# Reading an antibody interface, one replacement at a time

The target, a protein of unassigned function from Alphaproteobacteria (possibly a single domain of it): MPYTLQRLAAGSYDLLLDGDVVGSVVRSLSKGGDVRGWYAELLEAAPPLPAPFTQEAHRFDTLDDTLAWLGGAQIEGGV

The starting antibody Fv: VH: QVQLVQSGAEVKKPGASVKVSCKAFGYTFTRYGIHWVRQAPGQGLEWVGWIDPNSGNTNYAQKFQGRVTMTRDTSISTAYMELSRLRSDDTAVYYCARLDFKLEKLDIWGQGTMVTVSS VL: DIQMTQSPSSVSASVGDRVTIACRASETIDKPLNWYQQRPGKAPQLLIYAASKLQSGVPSRFSGSGSGTDFTLTINSLQPEDFATYYCQQAFYEPWTFGGGTKLEIK

Backbone model:
């Protein structure tokens, strides 16, 4: 699965599939500023969803877990 | 070896502009960000902004918004920072530094470019 | 903007001493805190990232700890080449901000 991430800012990435922006990977913060998790989200949740997505958004404890779940997605500069 | 090499020192008058270059060696230029950080004589470090060399997208500290322009030429692996309407308090060493997109760290720094603004 | 306050602003120590430098953020920044060393006339060099992770090639006598708002850099068994200025830097929100620096001088 050829997902890539493109950094927009600290903790905020565009999610690309085959060169097209299909969603985002972002960190979520508590009111106290602690990282509550990382979310991989699709712009559109209309079936069929691209693997490995089974719903619009999936939560992970770390960025590394998110990248692995996306099939070893690489982080690059923007397009 | 991995390095960033900056253009030489500049002396400018108030109201002028300066353009500093930062050439990357030994790595794929478009796979890392470039940040610009300055240091006035005897002072600490101040973030100016950054550019994504692949897209050309930029973000500037609000203090510099409207006076700074960051660009790049990917064909020669070179980033640029141009600062306009110079004032004496812009006198500083200007550094470029490489951003690791995943680890949020500035792991390679250029040697610095002294910009002196005086009448 | 997140303000970073370092203390002390300077410290005088001898070779072999243990030195601890503190950095406090004006807001919780979790772990994305970096430490840099700057020798006179030279560019900063990265020592520690993500509060506690040692950059490749940095001696193990350097260590970092902390989270939230309170962070420390520790240098065990100070060496002659460690006399420099040290800066913390938050990498949590742009604009990225640096502490005011701690100058480490030989006693």
């Amino acid at each position: 699965m050829p997902y890539t991430l493109q950094r927009l800012a600290a903790g905020s990435y565009d999610l690309l599939l085959d060169g097209d922006v299909v969603g985002s990977v972002v960190r979520s913060l508590s009111k106290g500023g602690d990282v509550r998790g990382w979310y991989a989200e699709l712009l559109e949740a209309a079936p069929p969803l691209p693997a490995p997505f089974t719903q619009e958004a999936h939560r992970f404890d770390t960025l590394d877990d998110t990248l692995a779940w996306l099939g070893g997605a690489q982080i690059e500069g923007g397009v | 070896q991995v390095q960033l090499v900056q253009s030489g020192a500049e002396v400018k008058k108030p109201g002028a502009s300066v353009k500093v270059s930062c050439k990357a060696f030994g790595y794929t230029f478009t796979r890392y960000g470039i940040h610009w950080v300055r240091q006035a004589p005897g002072q600490g470090l101040e973030w100016v902004g950054w550019i994504d060399p692949n897209s050309g997208n930029t973000n500037y500290a609000q203090k510099f918004q409207g006076r700074v322009t960051m660009t790049r030429d990917t064909s020669i692996s070179t980033a640029y920072m141009e600062l306009s309407r110079l004032r004496s308090d812009d006198t500083a060493v200007y550094y470029c530094a490489r951003l690791d997109f995943k680890l949020e760290k500035l792991d390679i720094w250029g040697q610095g470019t002294m910009v002196t603004v005086s009448s | 903007d997140i303000q970073m306050t370092q203390s002390p602003s300077s410290v005088s120590a001898s070779v072999g001493d243990r030195v601890t430098i503190a950095c406090r953020a004006s807001e919780t920044i979790d772990k994305p805190l970096n430490w840099y060393q700057q020798r006179p006339g030279k560019a900063p060099q990265l020592l520690i990232y993500a509060a506690s992770k040692l950059q490749s090639g940095v001696p193990s006598r350097f260590s970092g700890s902390g989270s939230g708002t309170d962070f420390t850099l520790t240098i065990n068994s100070l060496q002659p080449e460690d006399f420099a200025t040290y800066y913390c830097q938050q990498a949590f929100y742009e604009p990225w901000t640096f502490g005011g620096g701690t100058k480490l001088e030989i006693k």

The target site includes strand residues such as Arg7, Tyr13 and Arg27, helical Leu63 and Asp64, and loops carrying Ala10, Val35 and Glu76. Antibody residues are marked VH or VL, and numbering is sequential along each chain.

All structures and binding effects described here come from computational prediction rather than measurement. Each mutant is made from, and compared with, the best design so far.

## The first and second VH loops

The starting Fv has no reliably modelled position on the target, so for VH R31M, in CDR-H1, the old arginine has no assignable contacts. The mutant is a poorer predicted binder, and VH Arg31 stays. Its placement is also uncertain, so contacts cannot explain the difference.

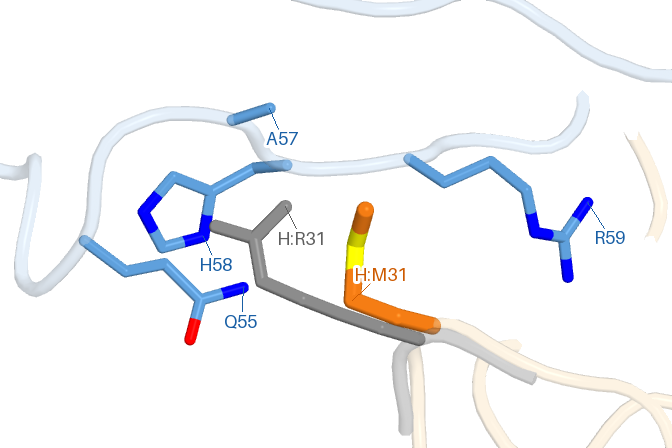
VH R31M near target Gln55, His58 and Arg59, with the old binder laid onto the new pose, the old side chain gray, the new one orange and target residues blue. Throughout, dashed lines are the polar contacts of just the one model drawn; the text counts only contacts that most of the models share.

VH D52N turns a CDR-H2 aspartate, likewise without known partners, into its amide. Predicted binding is improved, and the replacement is carried forward. The complex now has a defined arrangement, with VH Asn52 hydrogen-bonding to target Glu76 and the backbone of target Arg7. An amide can donate hydrogen bonds where a carboxylate cannot, which probably suits this acidic neighbour.

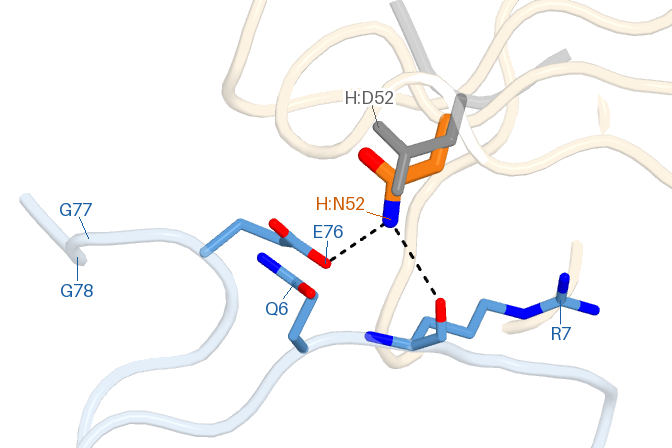
VH D52N with target Gln6, Arg7 and Glu76.

## Position 96 in CDR-L3

VL W96E replaces a tryptophan that only grazes target Arg7 and Ala10. Predicted binding is essentially unchanged, and the mutant is set aside. The glutamate does form a salt bridge with target Arg7, but the cost of drawing a charge out of water may cancel the benefit.

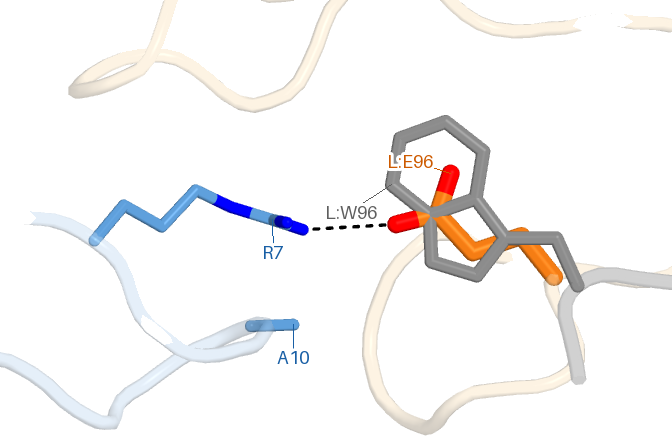
VL W96E with target Arg7 and Ala10.

VL W96F exchanges the same lightly touching tryptophan for a smaller aromatic ring. This mutant is predicted to bind more tightly and becomes the best design so far. VL Phe96 itself just brushes target Arg7, but VL Glu94 gains a hydrogen bond to the backbone of target Ala10. A smaller, still nonpolar side chain may let the loop settle against the target.

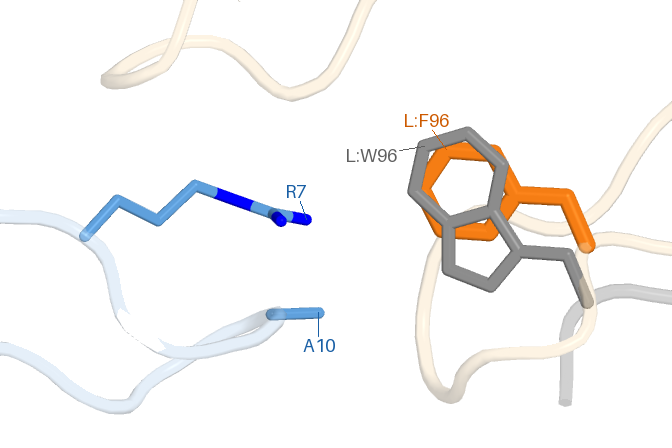
VL W96F beside target Arg7 and Ala10.

## Polar side chains across the interface

VH N52E puts glutamate in place of the asparagine that hydrogen-bonds to target Glu76 and the Arg7 backbone. Predicted binding is greatly reduced. The glutamate merely skims target Gln6, Arg7 and Glu76, and VH Asn54 also loses its hydrogen bond to target Glu76. Extra length, a missing donor and charge repulsion probably all contribute.

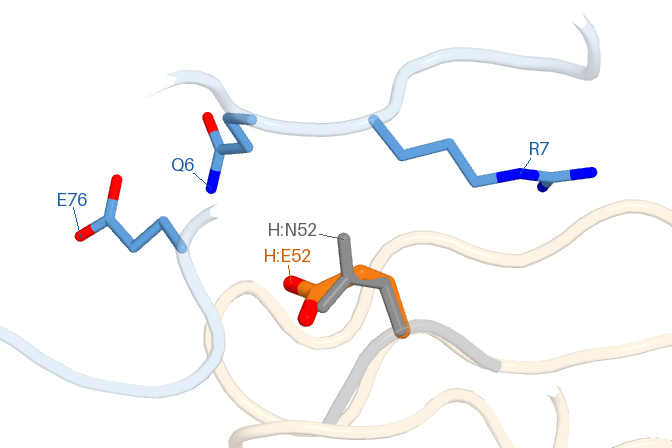
VH N52E with target Gln6, Arg7 and Glu76.

In CDR-H3, VH E104V replaces a glutamate that forms a salt bridge with target Arg7 and rests against target Ala10. The replacement is predicted to be very harmful. The Fv can no longer be placed reliably, plausibly because valine offers the arginine no countercharge.

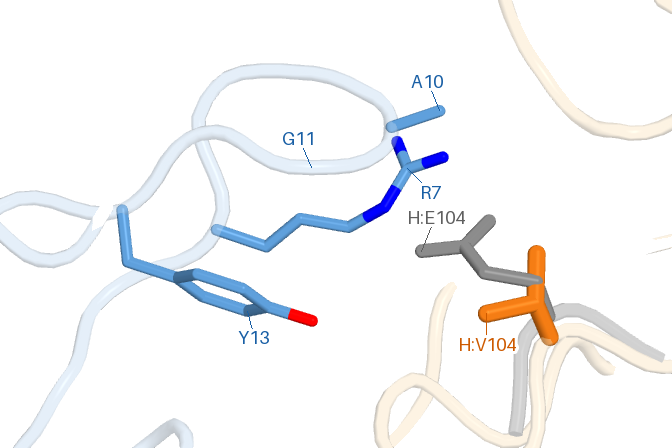
VH E104V laid onto the earlier design's pose, with target Arg7, Ala10 and Tyr13.

VH K102G removes a lysine that lies against target Leu63 and Ile75 and pairs with target Asp64. The mutant is predicted to bind more weakly. The glycine backbone hydrogen-bonds to target Tyr13, but VH Phe101 loses its own backbone bond to that residue, and VH Glu104 loses its packing against target Ala10. Lysine seems to supply both a hydrocarbon stem and a charged tip, while glycine may also loosen the loop.

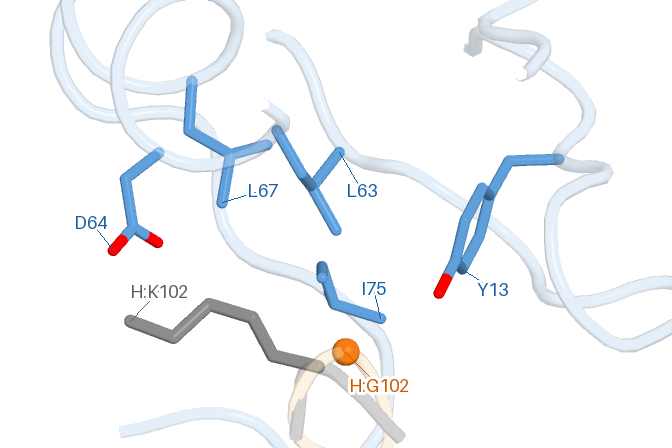
VH K102G with target Tyr13, Leu63, Asp64 and Ile75.

VL E94L replaces a glutamate that forms a salt bridge with target Arg7, contacts target Ala9 and hydrogen-bonds to the backbone of target Ala10. It is expected to reduce affinity sharply. No dependable binding geometry remains. Leucine has similar bulk but cannot make those polar interactions, the likely cause of the loss.

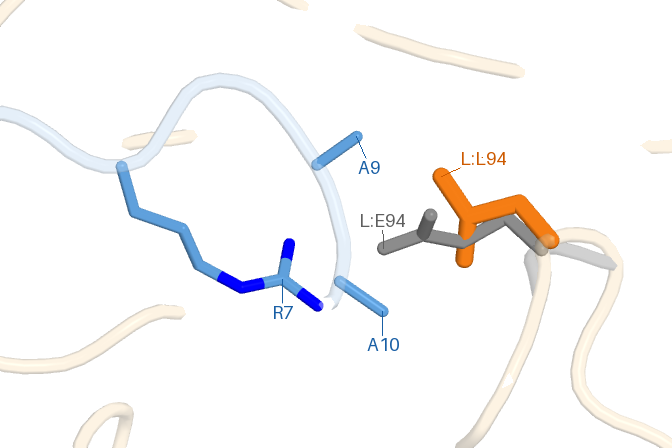
VL E94L laid onto the earlier design's pose, with target Arg7, Ala9 and Ala10.

VH N52D restores the starting aspartate, now alongside VL Phe96, in place of the amide bonded to target Glu76 and the Arg7 backbone. Predicted binding is reduced, so VH Asn52 stays. VH Asp52 and VH Asn54 now contact target Gly77 and hydrogen-bond to the backbone of target Gly78, while VH Asn54 loses its bond to target Glu76. As with glutamate here, a negative charge appears to disturb the loop's fit around that acid.

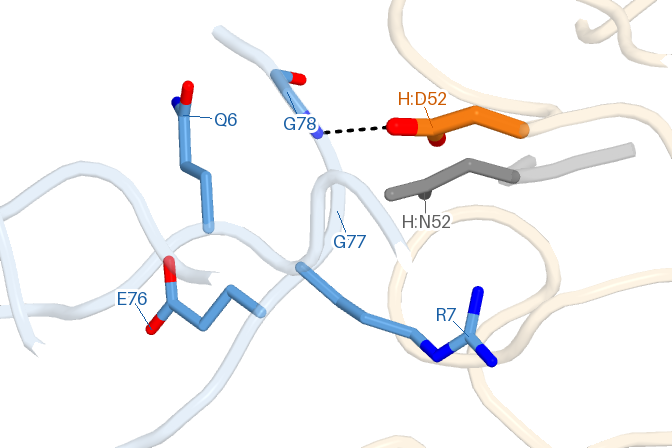
VH N52D with target Arg7, Glu76, Gly77 and Gly78.

## Nonpolar contacts of CDR-L3 and CDR-H2

VL Y93E replaces a tyrosine that makes only glancing contact with target Arg27. The replacement is predicted to be helpful and joins the best design so far. The glutamate scarcely reaches target Ala10 and Arg27, so direct contacts do not explain the gain. Longer-range attraction to the arginine is one possibility.

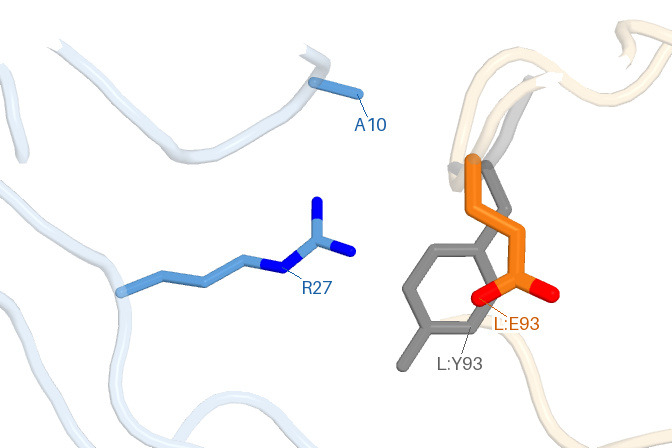
VL Y93E with target Ala10 and Arg27.

VL A91M lengthens a side chain that lightly touches target Ala10. The mutant is a far poorer predicted binder, with no trustworthy placement on the target. There may be no room for methionine, since a residue with little target contact can still occupy a tight space.

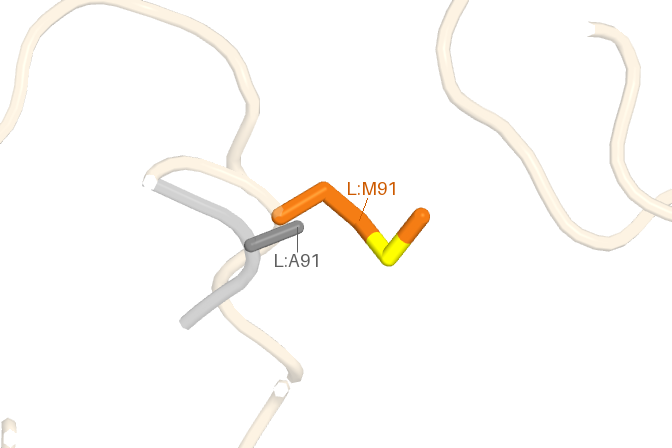
VL A91M, with no target residue close enough to be drawn.

VH W50M replaces a CDR-H2 tryptophan that lies against target Arg7. It is expected to reduce affinity and is not kept. Methionine hardly meets the arginine, and new packing between VH Arg31 and target Gly78 does not compensate. A broad aromatic face probably supports arginine better than a flexible chain does.

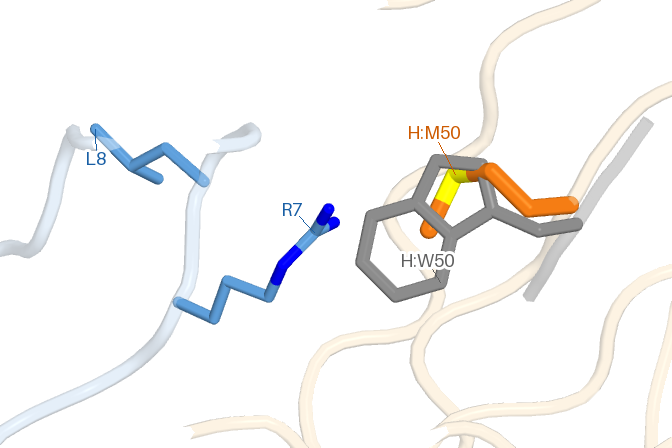
VH W50M with target Arg7 and Leu8.

## Around target Arg27, Arg7 and Glu76

In CDR-L1, VL P32Y replaces a proline with no consistent target contact. The mutant is a better predicted binder and is carried forward. VL Tyr32 rests against target Arg27. That contact could help, as could freeing the backbone from proline's constraint, and this mutant alone cannot separate the two.

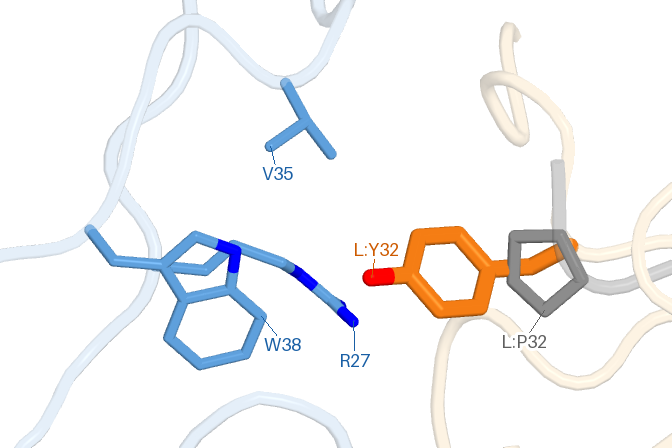
VL P32Y with target Arg27, Val35 and Trp38.

VH E104R reverses the charge of the glutamate that pairs with target Arg7 and contacts target Ala10. The mutant is predicted to bind much more weakly, and its position becomes uncertain. Repulsion from target Arg7 may contribute, but neutral valine also fares badly, pointing to loss of the carboxylate as the shared cause.

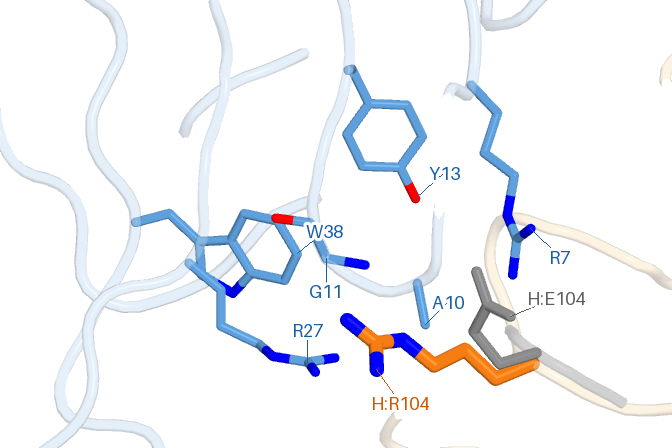
VH E104R laid onto the earlier design's pose, with target Arg7, Ala10 and Arg27.

VL Y32Q exchanges the ring resting on target Arg27 for an amide. The replacement is predicted to be harmless but brings no clear gain, so VL Tyr32 stays. Glutamine has no persistent target contact, and VL Asp30 loses its hydrogen bond to the backbone of target Val35. Because these losses cost so little, the earlier gain may owe more to removing proline than to adding tyrosine.

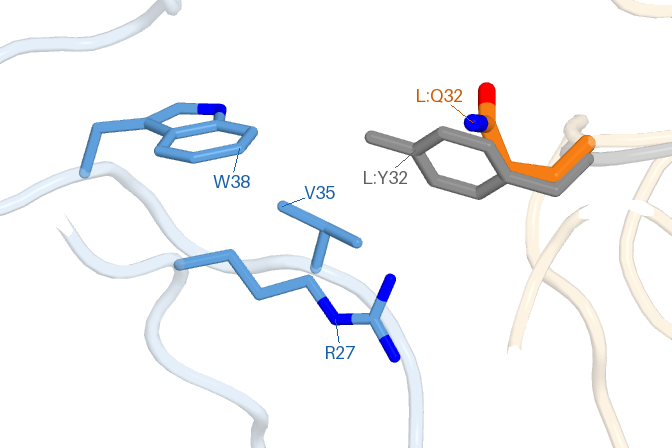
VL Y32Q with target Arg27, Val35 and Trp38.

VH N54I replaces an asparagine that hydrogen-bonds to target Glu76 and nestles against it and target Val79. Predicted binding is reduced. Isoleucine keeps only the packing against target Glu76, suggesting that a nonpolar side chain of similar size cannot stand in for the hydrogen-bond donor.

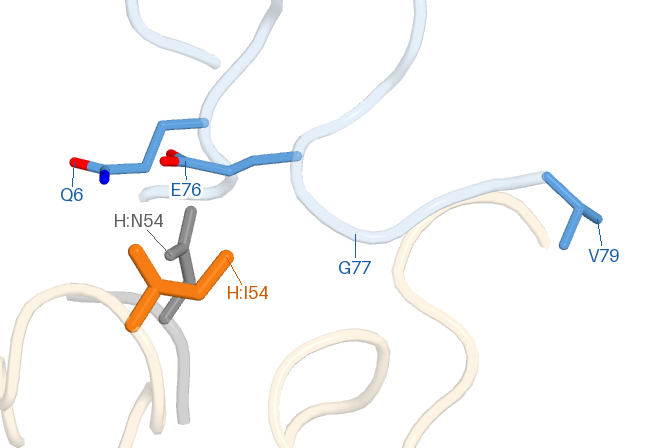
VH N54I with target Glu76, Gly77 and Val79.

VL F96E places glutamate where phenylalanine just brushes target Arg7. The replacement is predicted to be harmful, and VL Phe96 stays. The salt bridge to target Arg7 forms again, while VH Asn54 loses its packing against target Glu76. Glutamate thus roughly matches tryptophan here but trails phenylalanine, probably because a compact nonpolar fit is worth more than another charge pair.

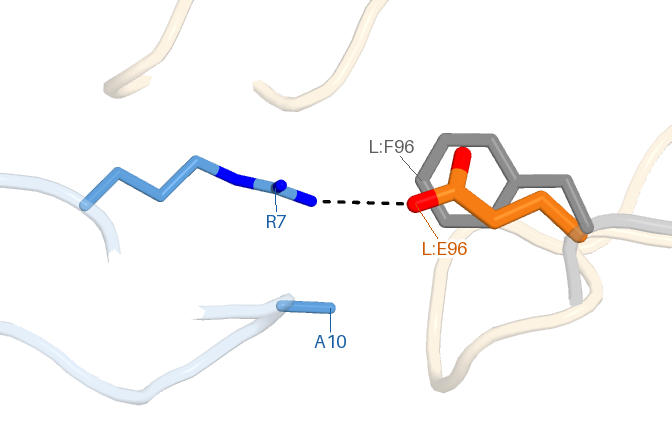
VL F96E with target Arg7 and Ala10.

## The whole interface

The best design overall carries VH D52N with VL P32Y, Y93E and W96F. It is a far better predicted binder than the start, and its interface is modelled with confidence.

Its sequence: VH: QVQLVQSGAEVKKPGASVKVSCKAFGYTFTRYGIHWVRQAPGQGLEWVGWINPNSGNTNYAQKFQGRVTMTRDTSISTAYMELSRLRSDDTAVYYCARLDFKLEKLDIWGQGTMVTVSS VL: DIQMTQSPSSVSASVGDRVTIACRASETIDKYLNWYQQRPGKAPQLLIYAASKLQSGVPSRFSGSGSGTDFTLTINSLQPEDFATYYCQQAFEEPFTFGGGTKLEIK

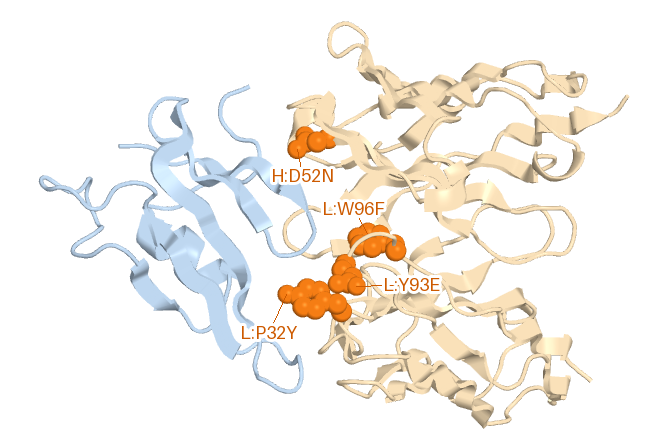
The whole final complex, with the target pale blue, the binder pale orange and side chains that differ from the start as orange spheres.

The predictions favor a binder that surrounds target Arg7, with glutamates at VH 104 and VL 94 for salt bridges and tryptophan at VH 50 for packing. Beside target Glu76 they favor neutral hydrogen-bond donors, the asparagines at VH 52 and 54. Lysine at VH 102 reaches target Asp64 while lying along target Leu63 and Ile75. In the model, VH Arg31 also bonds to target Gln74, VH Phe101 contacts target Arg7 and Ile75, and VL Phe92 meets target Arg27 and Leu29, although these phenylalanines are untested.

At the supporting positions, the predictions prefer small alanine at VL 91, phenylalanine at VL 96, glutamate over tyrosine at VL 93, and tyrosine or glutamine over proline at VL 32. They argue against an acid at VH 52, isoleucine at VH 54, glycine at VH 102, added bulk at VL 91, and removing either glutamate that pairs with target Arg7.